Side-chain substitutions in a nanobody against a DUF503 protein

The target was a DUF503 domain-containing protein from Bacillota.

Target sequence: MIVYAECEYFIPTAHSLKEKRAVLQRMLTRTKQKYNVSIAEIDHQNTWQRVRLGIVTIASSREAADRELTNALHYLASNPQWEELNIWRDYV

Starting nanobody, numbered sequentially rather than by an antibody scheme: QLQLVESGGGLVQAGGSMRLSCAASRNSDILWMGWHRQAPGKQRELVAKIFDDIIYYADSVKGRFTISRDNTKNTVYLQMNSLKVEDTAVYYCAALVESVVDAYWGQGTQVTVSS

Folding the sequences together gives this model.
Amino acid sequence: MIVYAECEYFIPTAHSLKEKRAVLQRMLTRTKQKYNVSIAEIDHQNTWQRVRLGIVTIASSREAADRELTNALHYLASNPQWEELNIWRDYV
Amino acid sequence: QLQLVESGGGLVQAGGSMRLSCAASRNSDILWMGWHRQAPGKQRELVAKIFDDIIYYADSVKGRFTISRDNTKNTVYLQMNSLKVEDTAVYYCAALVESVVDAYWGQGTQVTVSS
């Protein structure tokens, strides 16, 4: 069972692509280490203050996949360096 | 369940200092701990937060407030220096634990800054 989400964040303190990428890379690395998910930036790669992430997981049941994705999204939302703009879920 | 026990609030003159403490009943599954405040007639706002090794401060308190954590005591502190009348609020300790949707909240402690 596969579940997918996209989420968008705003980084008010980023004043360069370097500052944005430092925030982003840390969160991507930590999220992948902590949860069984695949995660990548899917839009806004050249925008200082915007991030759009795609995040996906697979598990033996929809409930297990949904739980893992929800936990990863809660972790991402806990990062004080960015503000959540939107989250979208879909089932594949 | 997680319990949060706050201490420290009170009355202080503008320019003064105060330290708030929040002890958590455990530490093994906490994603973040922090302080929020609610001034009269305003919405509750985030003041300071520790998430992993990342520390956040609201712009209105940067350079004046310091959040710190003692992992051996499961305690988070808020050192408030150069206090202003606009810092008057009820201050709440909050924590989010892994696999729980809603944050846990303390009872709140009043901080009053007089001119």

All structures and effects described here were computed, and none was measured by experiment.

Compared with the starting design, the D53K mutant was predicted to be the weaker binder. Asp53, in the nanobody's CDR2 loop, had formed a salt bridge with Arg26 on a target helix, whereas the lysine mutant could not be placed confidently on the target. Reversing the charge probably turned an attraction into a repulsion.

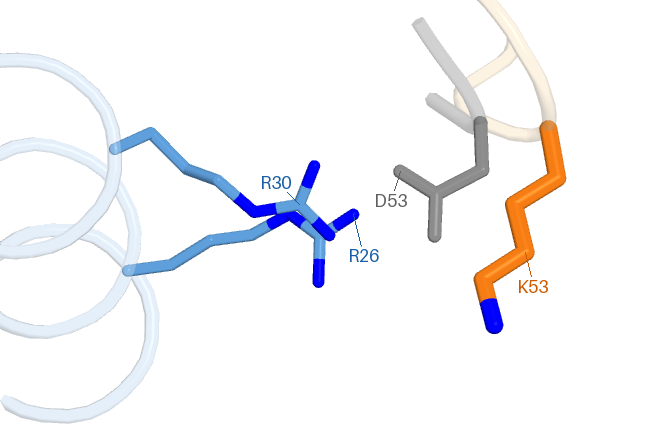
D53K overlaid on the earlier pose near target Arg26 and Arg30, with the old side chain gray, the new one orange and target residues blue. Throughout, dashed lines are the polar contacts of just the one model drawn; the text goes by what most predictions agree on, which may be fewer bonds.

The I54T substitution altered the next CDR2 position, and predicted affinity fell. Ile54 had rested against Pro80 and Gln81 in a target loop, and no reliable binding mode emerged with threonine. Threonine keeps the branched shape but is smaller and more polar, so it may have covered the proline ring less well.

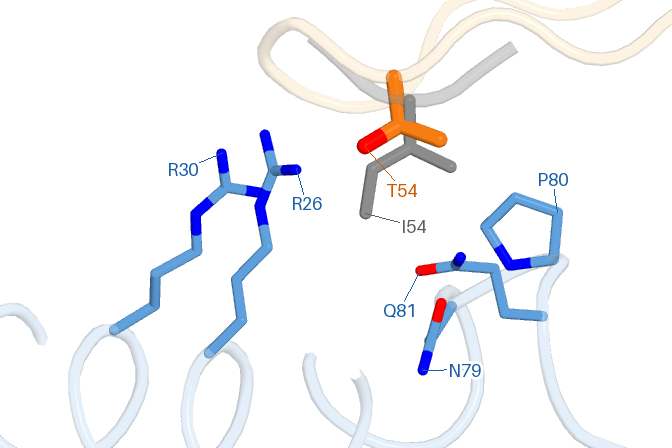
I54T beside target Arg26, Arg30, Asn79, Pro80 and Gln81.

Introduced into the starting design, D53Q produced a computed loss in binding. The orientation of the complex became uncertain once the aspartate paired with target Arg26 was gone. Glutamine can form hydrogen bonds but is longer and uncharged, which suggested that polarity alone was not enough here.

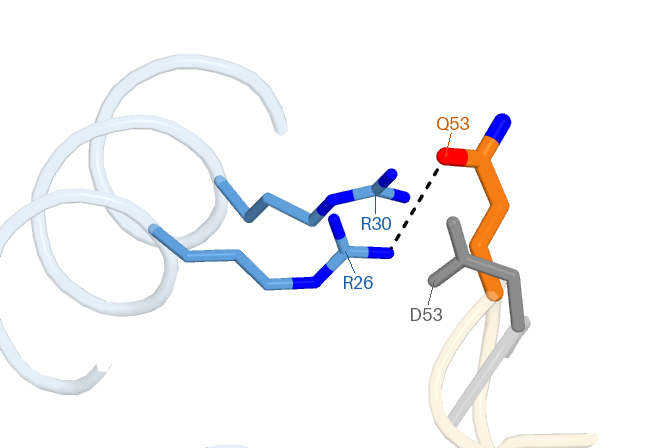
D53Q with target Arg26 and Arg30.

The nanobody carrying I54F was a weaker predicted hit than the starting design. In place of isoleucine's fit against target Pro80 and Gln81, the model offered no dependable arrangement. Since both a small polar residue and a large aromatic one fared worse, the site appeared to select for shape as well as hydrophobicity.

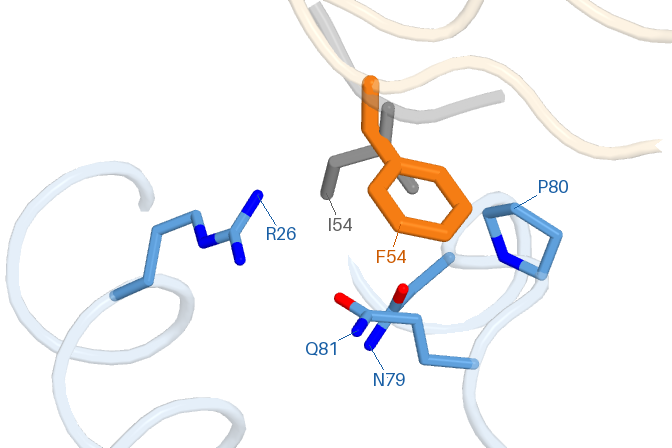
I54F near target Arg26, Asn79, Pro80 and Gln81.

Relative to the starting design, the W32T mutant was expected to bind more weakly. Trp32 in CDR1 had lain against Ser78 at the end of a target helix, while the mutant's placement was unresolved. A short threonine probably could not reach the surface that the broad indole ring had covered.

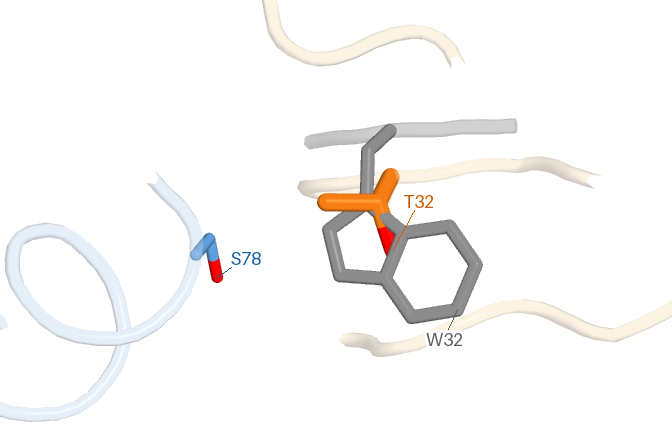
W32T next to target Ser78.

With the F51L substitution in CDR2, modelled affinity dropped. Phe51 had occupied the middle of the interface, against target Met27, Tyr75, Ser78, Asn79 and Pro80. The leucine mutant gave no trustworthy complex to inspect, but its smaller, nonplanar side chain plausibly filled this site less completely.

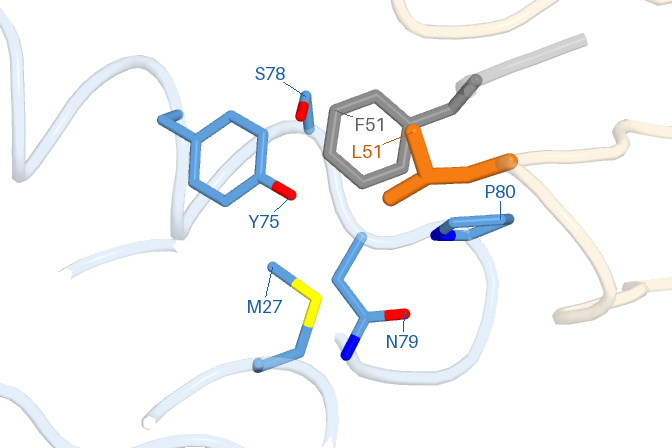
F51L among target Met27, Tyr75, Ser78, Asn79 and Pro80.

Placing L31N in the starting design brought a predicted loss in binding. Leu31 of CDR1 had made nonpolar contact with target Tyr75, and with asparagine the binding geometry was in doubt. An amide is costly to remove from water and was probably a poorer partner for the aromatic ring.

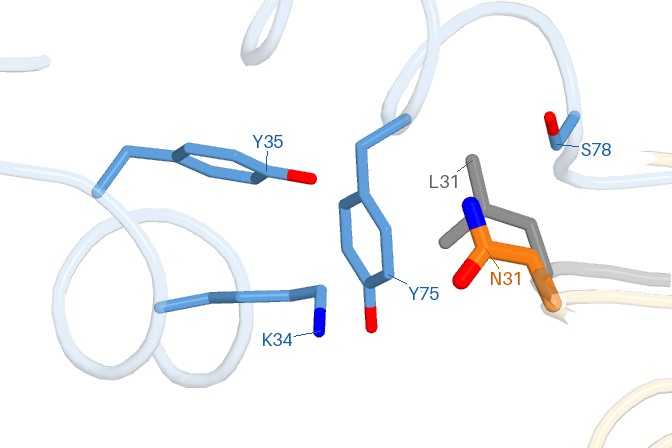
L31N overlaid on the earlier pose, with target Lys34, Tyr35, Tyr75 and Ser78.

The V101L mutant was computed to be a hit comparable to the starting design. Valine at this CDR3 position only grazed target His74, and leucine did the same. The extra carbon added no real contact, and the substitution was not kept.

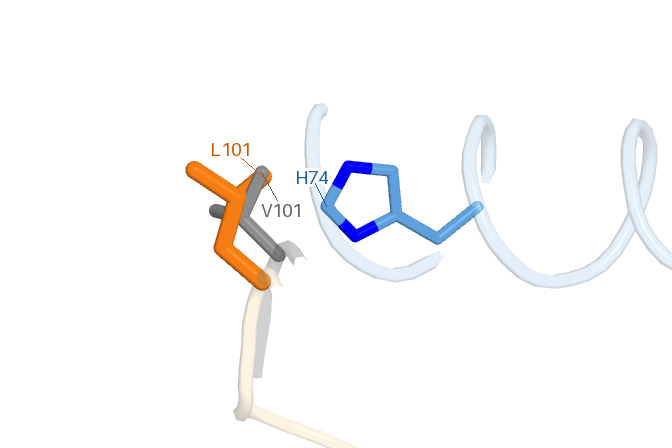
V101L beside target His74.

Against the starting design, the E98L mutant was modelled as the weaker binder. Glu98 in CDR3 had only brushed target Lys34 and Tyr35, and the leucine mutant had no well-defined position on the target. Such light contacts did not explain the loss, although a longer-range attraction between the glutamate and the lysine may have contributed.

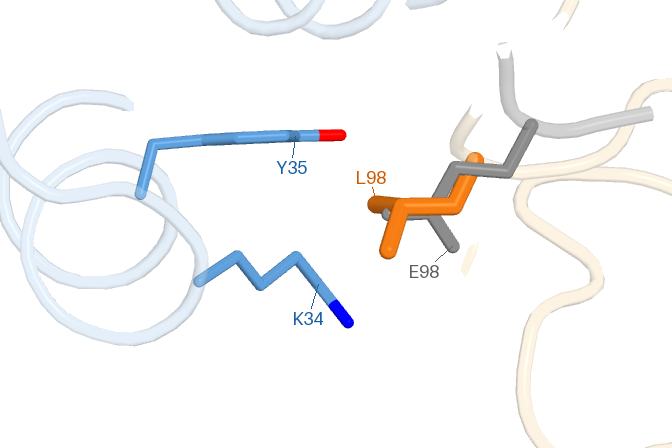
E98L near target Lys34 and Tyr35.

When CDR2 was modified by D52E, predicted affinity rose. Asp52 had formed a hydrogen bond with target Tyr75. Glutamate kept that bond, lay against the tyrosine and added a salt bridge with target Arg30. The additional methylene probably carried the same negative charge within reach of the arginine. This mutant became the current lead.

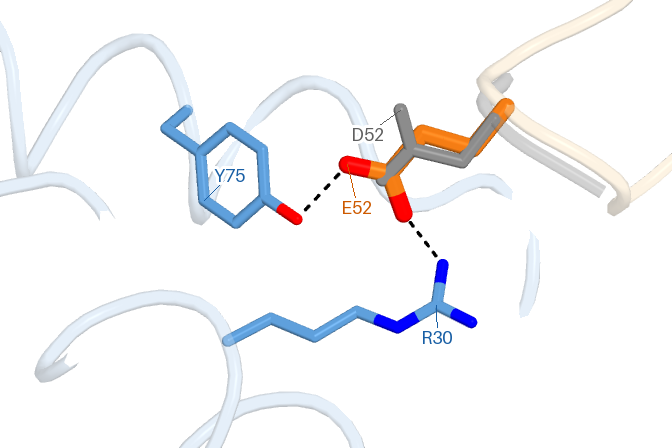
D52E with target Arg30 and Tyr75.

Introduced into the current lead, K49N caused a large loss in computed binding. Lys49 in CDR2 had donated a hydrogen bond to the backbone of target Ser78, and the mutant could not be positioned with any certainty. Backbone carbonyls at the end of a helix suit a positively charged donor, and asparagine probably lacked both the reach and the charge required.

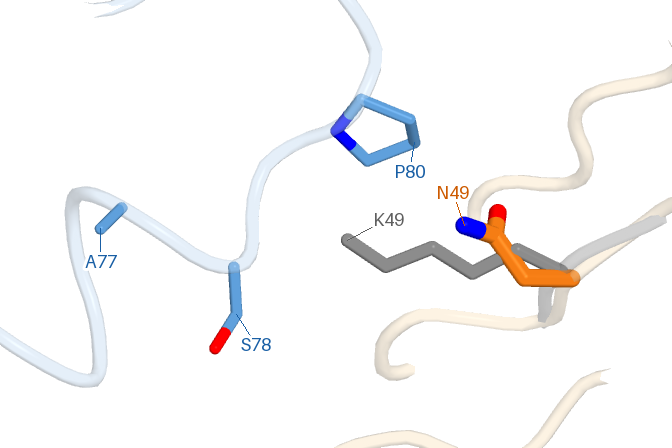
K49N overlaid on the earlier pose, with target Ala77, Ser78 and Pro80.

The nanobody with L96I was a weaker predicted hit than the current lead. Leu96 in CDR3 had made only marginal contact with target Ser78, whereas isoleucine pressed against target His74. The new contact did not account for the decline, though branching close to the backbone may have been awkward for the loop.

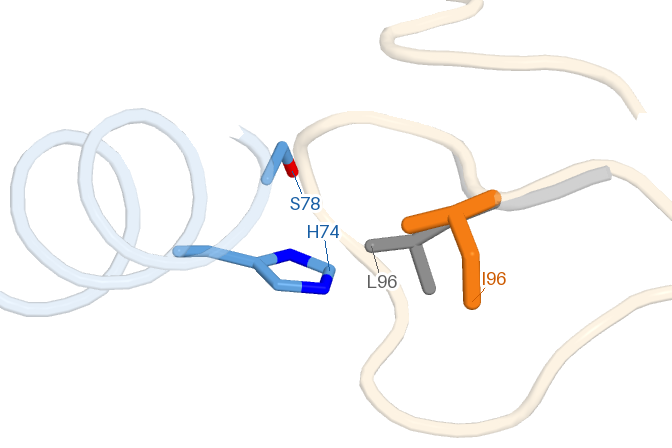
L96I near target His74 and Ser78.

Versus the current lead, the V101T mutant was predicted to be much the stronger binder. Threonine is close to valine in size but carries a hydroxyl, and a glancing contact with target His74 became a hydrogen bond. The nanobody's Glu98 also gained hydrogen bonds, to target Asn71 and, through its own backbone, to His74. The large effect may therefore have reflected a better seating of CDR3 along this helix. V101T joined D52E in the current lead.

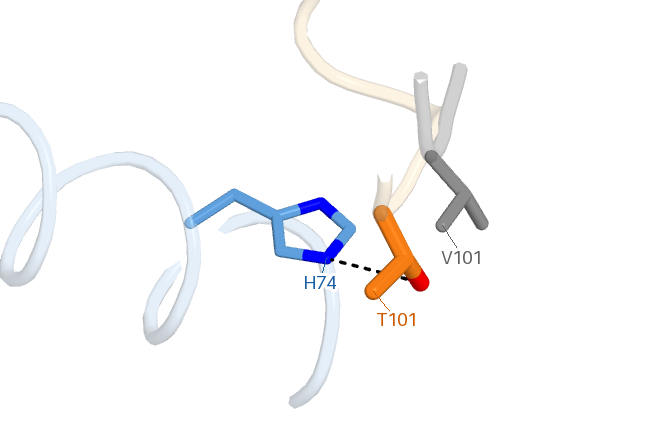
V101T beside target His74.

The L96G substitution removed a CDR3 side chain, and modelled affinity increased. In the current lead, Leu96 had lightly touched target His74 and Ser78, while glycine made no persistent contact, so direct interactions did not explain the gain. Taken with the isoleucine result, it suggested that the loop benefited from space or backbone freedom here. L96G was carried forward with D52E and V101T.

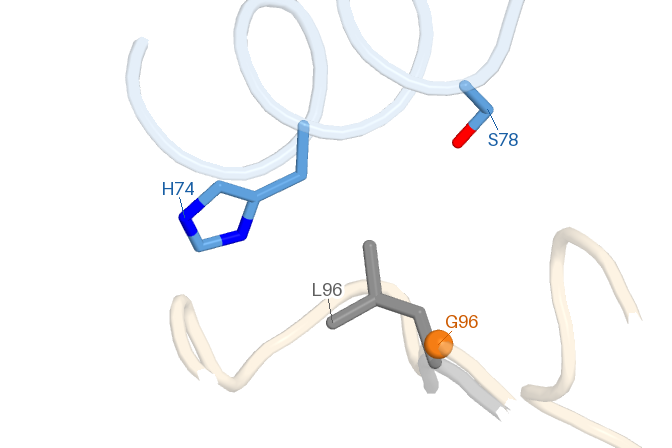
L96G with target His74 and Ser78.

Added to the current lead, K49W produced a large predicted loss in binding. Lys49 had been hydrogen-bonded to the backbone of target Ser78 while lying along Ser78 and Pro80, and no credible complex was obtained with tryptophan. The steep decline with both a short amide and a bulky ring pointed to a need for lysine's slender chain and charged tip.

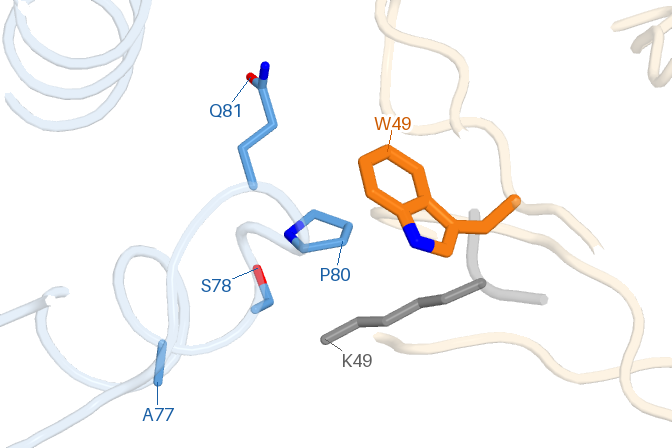
K49W near target Ala77, Ser78, Pro80 and Gln81.

The D53N mutant was computed to be a weaker hit than the current lead. Asp53 by now formed its salt bridge with target Arg30, and asparagine replaced this with a hydrogen bond to target Arg26. Elsewhere in the nanobody, Glu52 gained a salt bridge with Arg26, but Lys49 lost its packing against target Ser78 and Pro80. Because asparagine nearly matches aspartate in size, and lysine and glutamine had also fared worse, negative charge was the likely requirement at this position.

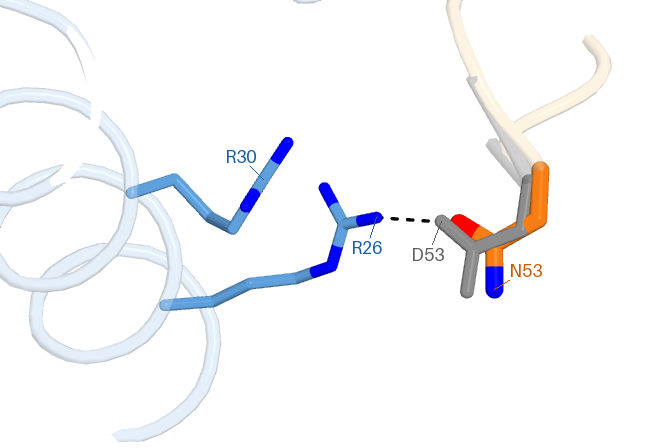
D53N with target Arg26 and Arg30.

The best design of the series combined D52E, L96G and V101T. It was predicted to bind far more strongly than the starting nanobody, and its interface was modelled with confidence.

Final sequence: QLQLVESGGGLVQAGGSMRLSCAASRNSDILWMGWHRQAPGKQRELVAKIFEDIIYYADSVKGRFTISRDNTKNTVYLQMNSLKVEDTAVYYCAAGVESVTDAYWGQGTQVTVSS

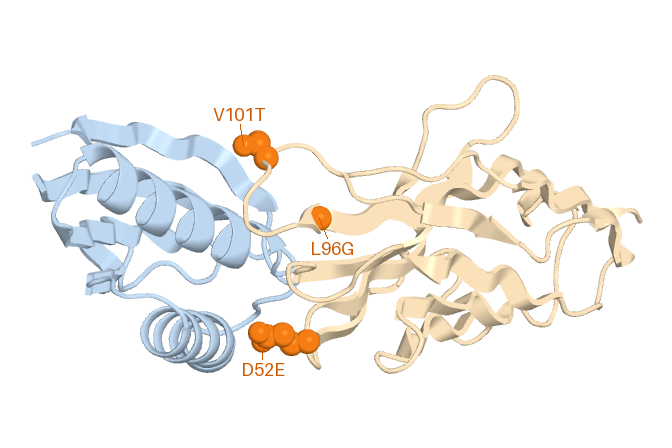
The whole final complex, with the target pale blue, the nanobody pale orange and the side chains that differ from the start shown as orange spheres.

For this target, the predictions favored an interface built around CDR2. It called for an aromatic Phe51 against the target patch spanning Met27, Tyr75 and Pro80, and a medium-sized aliphatic Ile54 against Arg26, Pro80 and Gln81. The nanobody's Tyr56 also covered Pro80, although it was never varied. A long, positive Lys49 served the target backbone at Ser78, while acidic residues at 52 and 53 faced the target's arginines, with glutamate preferred at 52. In CDR1, hydrophobic Leu31 and bulky Trp32 were favored against the target helix bearing His74, Tyr75 and Ser78.

In CDR3, the predictions favored hydrogen bonding over added hydrophobic bulk: threonine at 101 for target His74, glutamate at 98 for target Tyr35 and Asn71, and glycine at 96. They weighed most heavily against replacing Lys49. They also argued against removing the negative charge at 53 or 98, making positions 31, 32, 51 and 54 smaller or more polar, and placing phenylalanine at 54 or isoleucine at 96.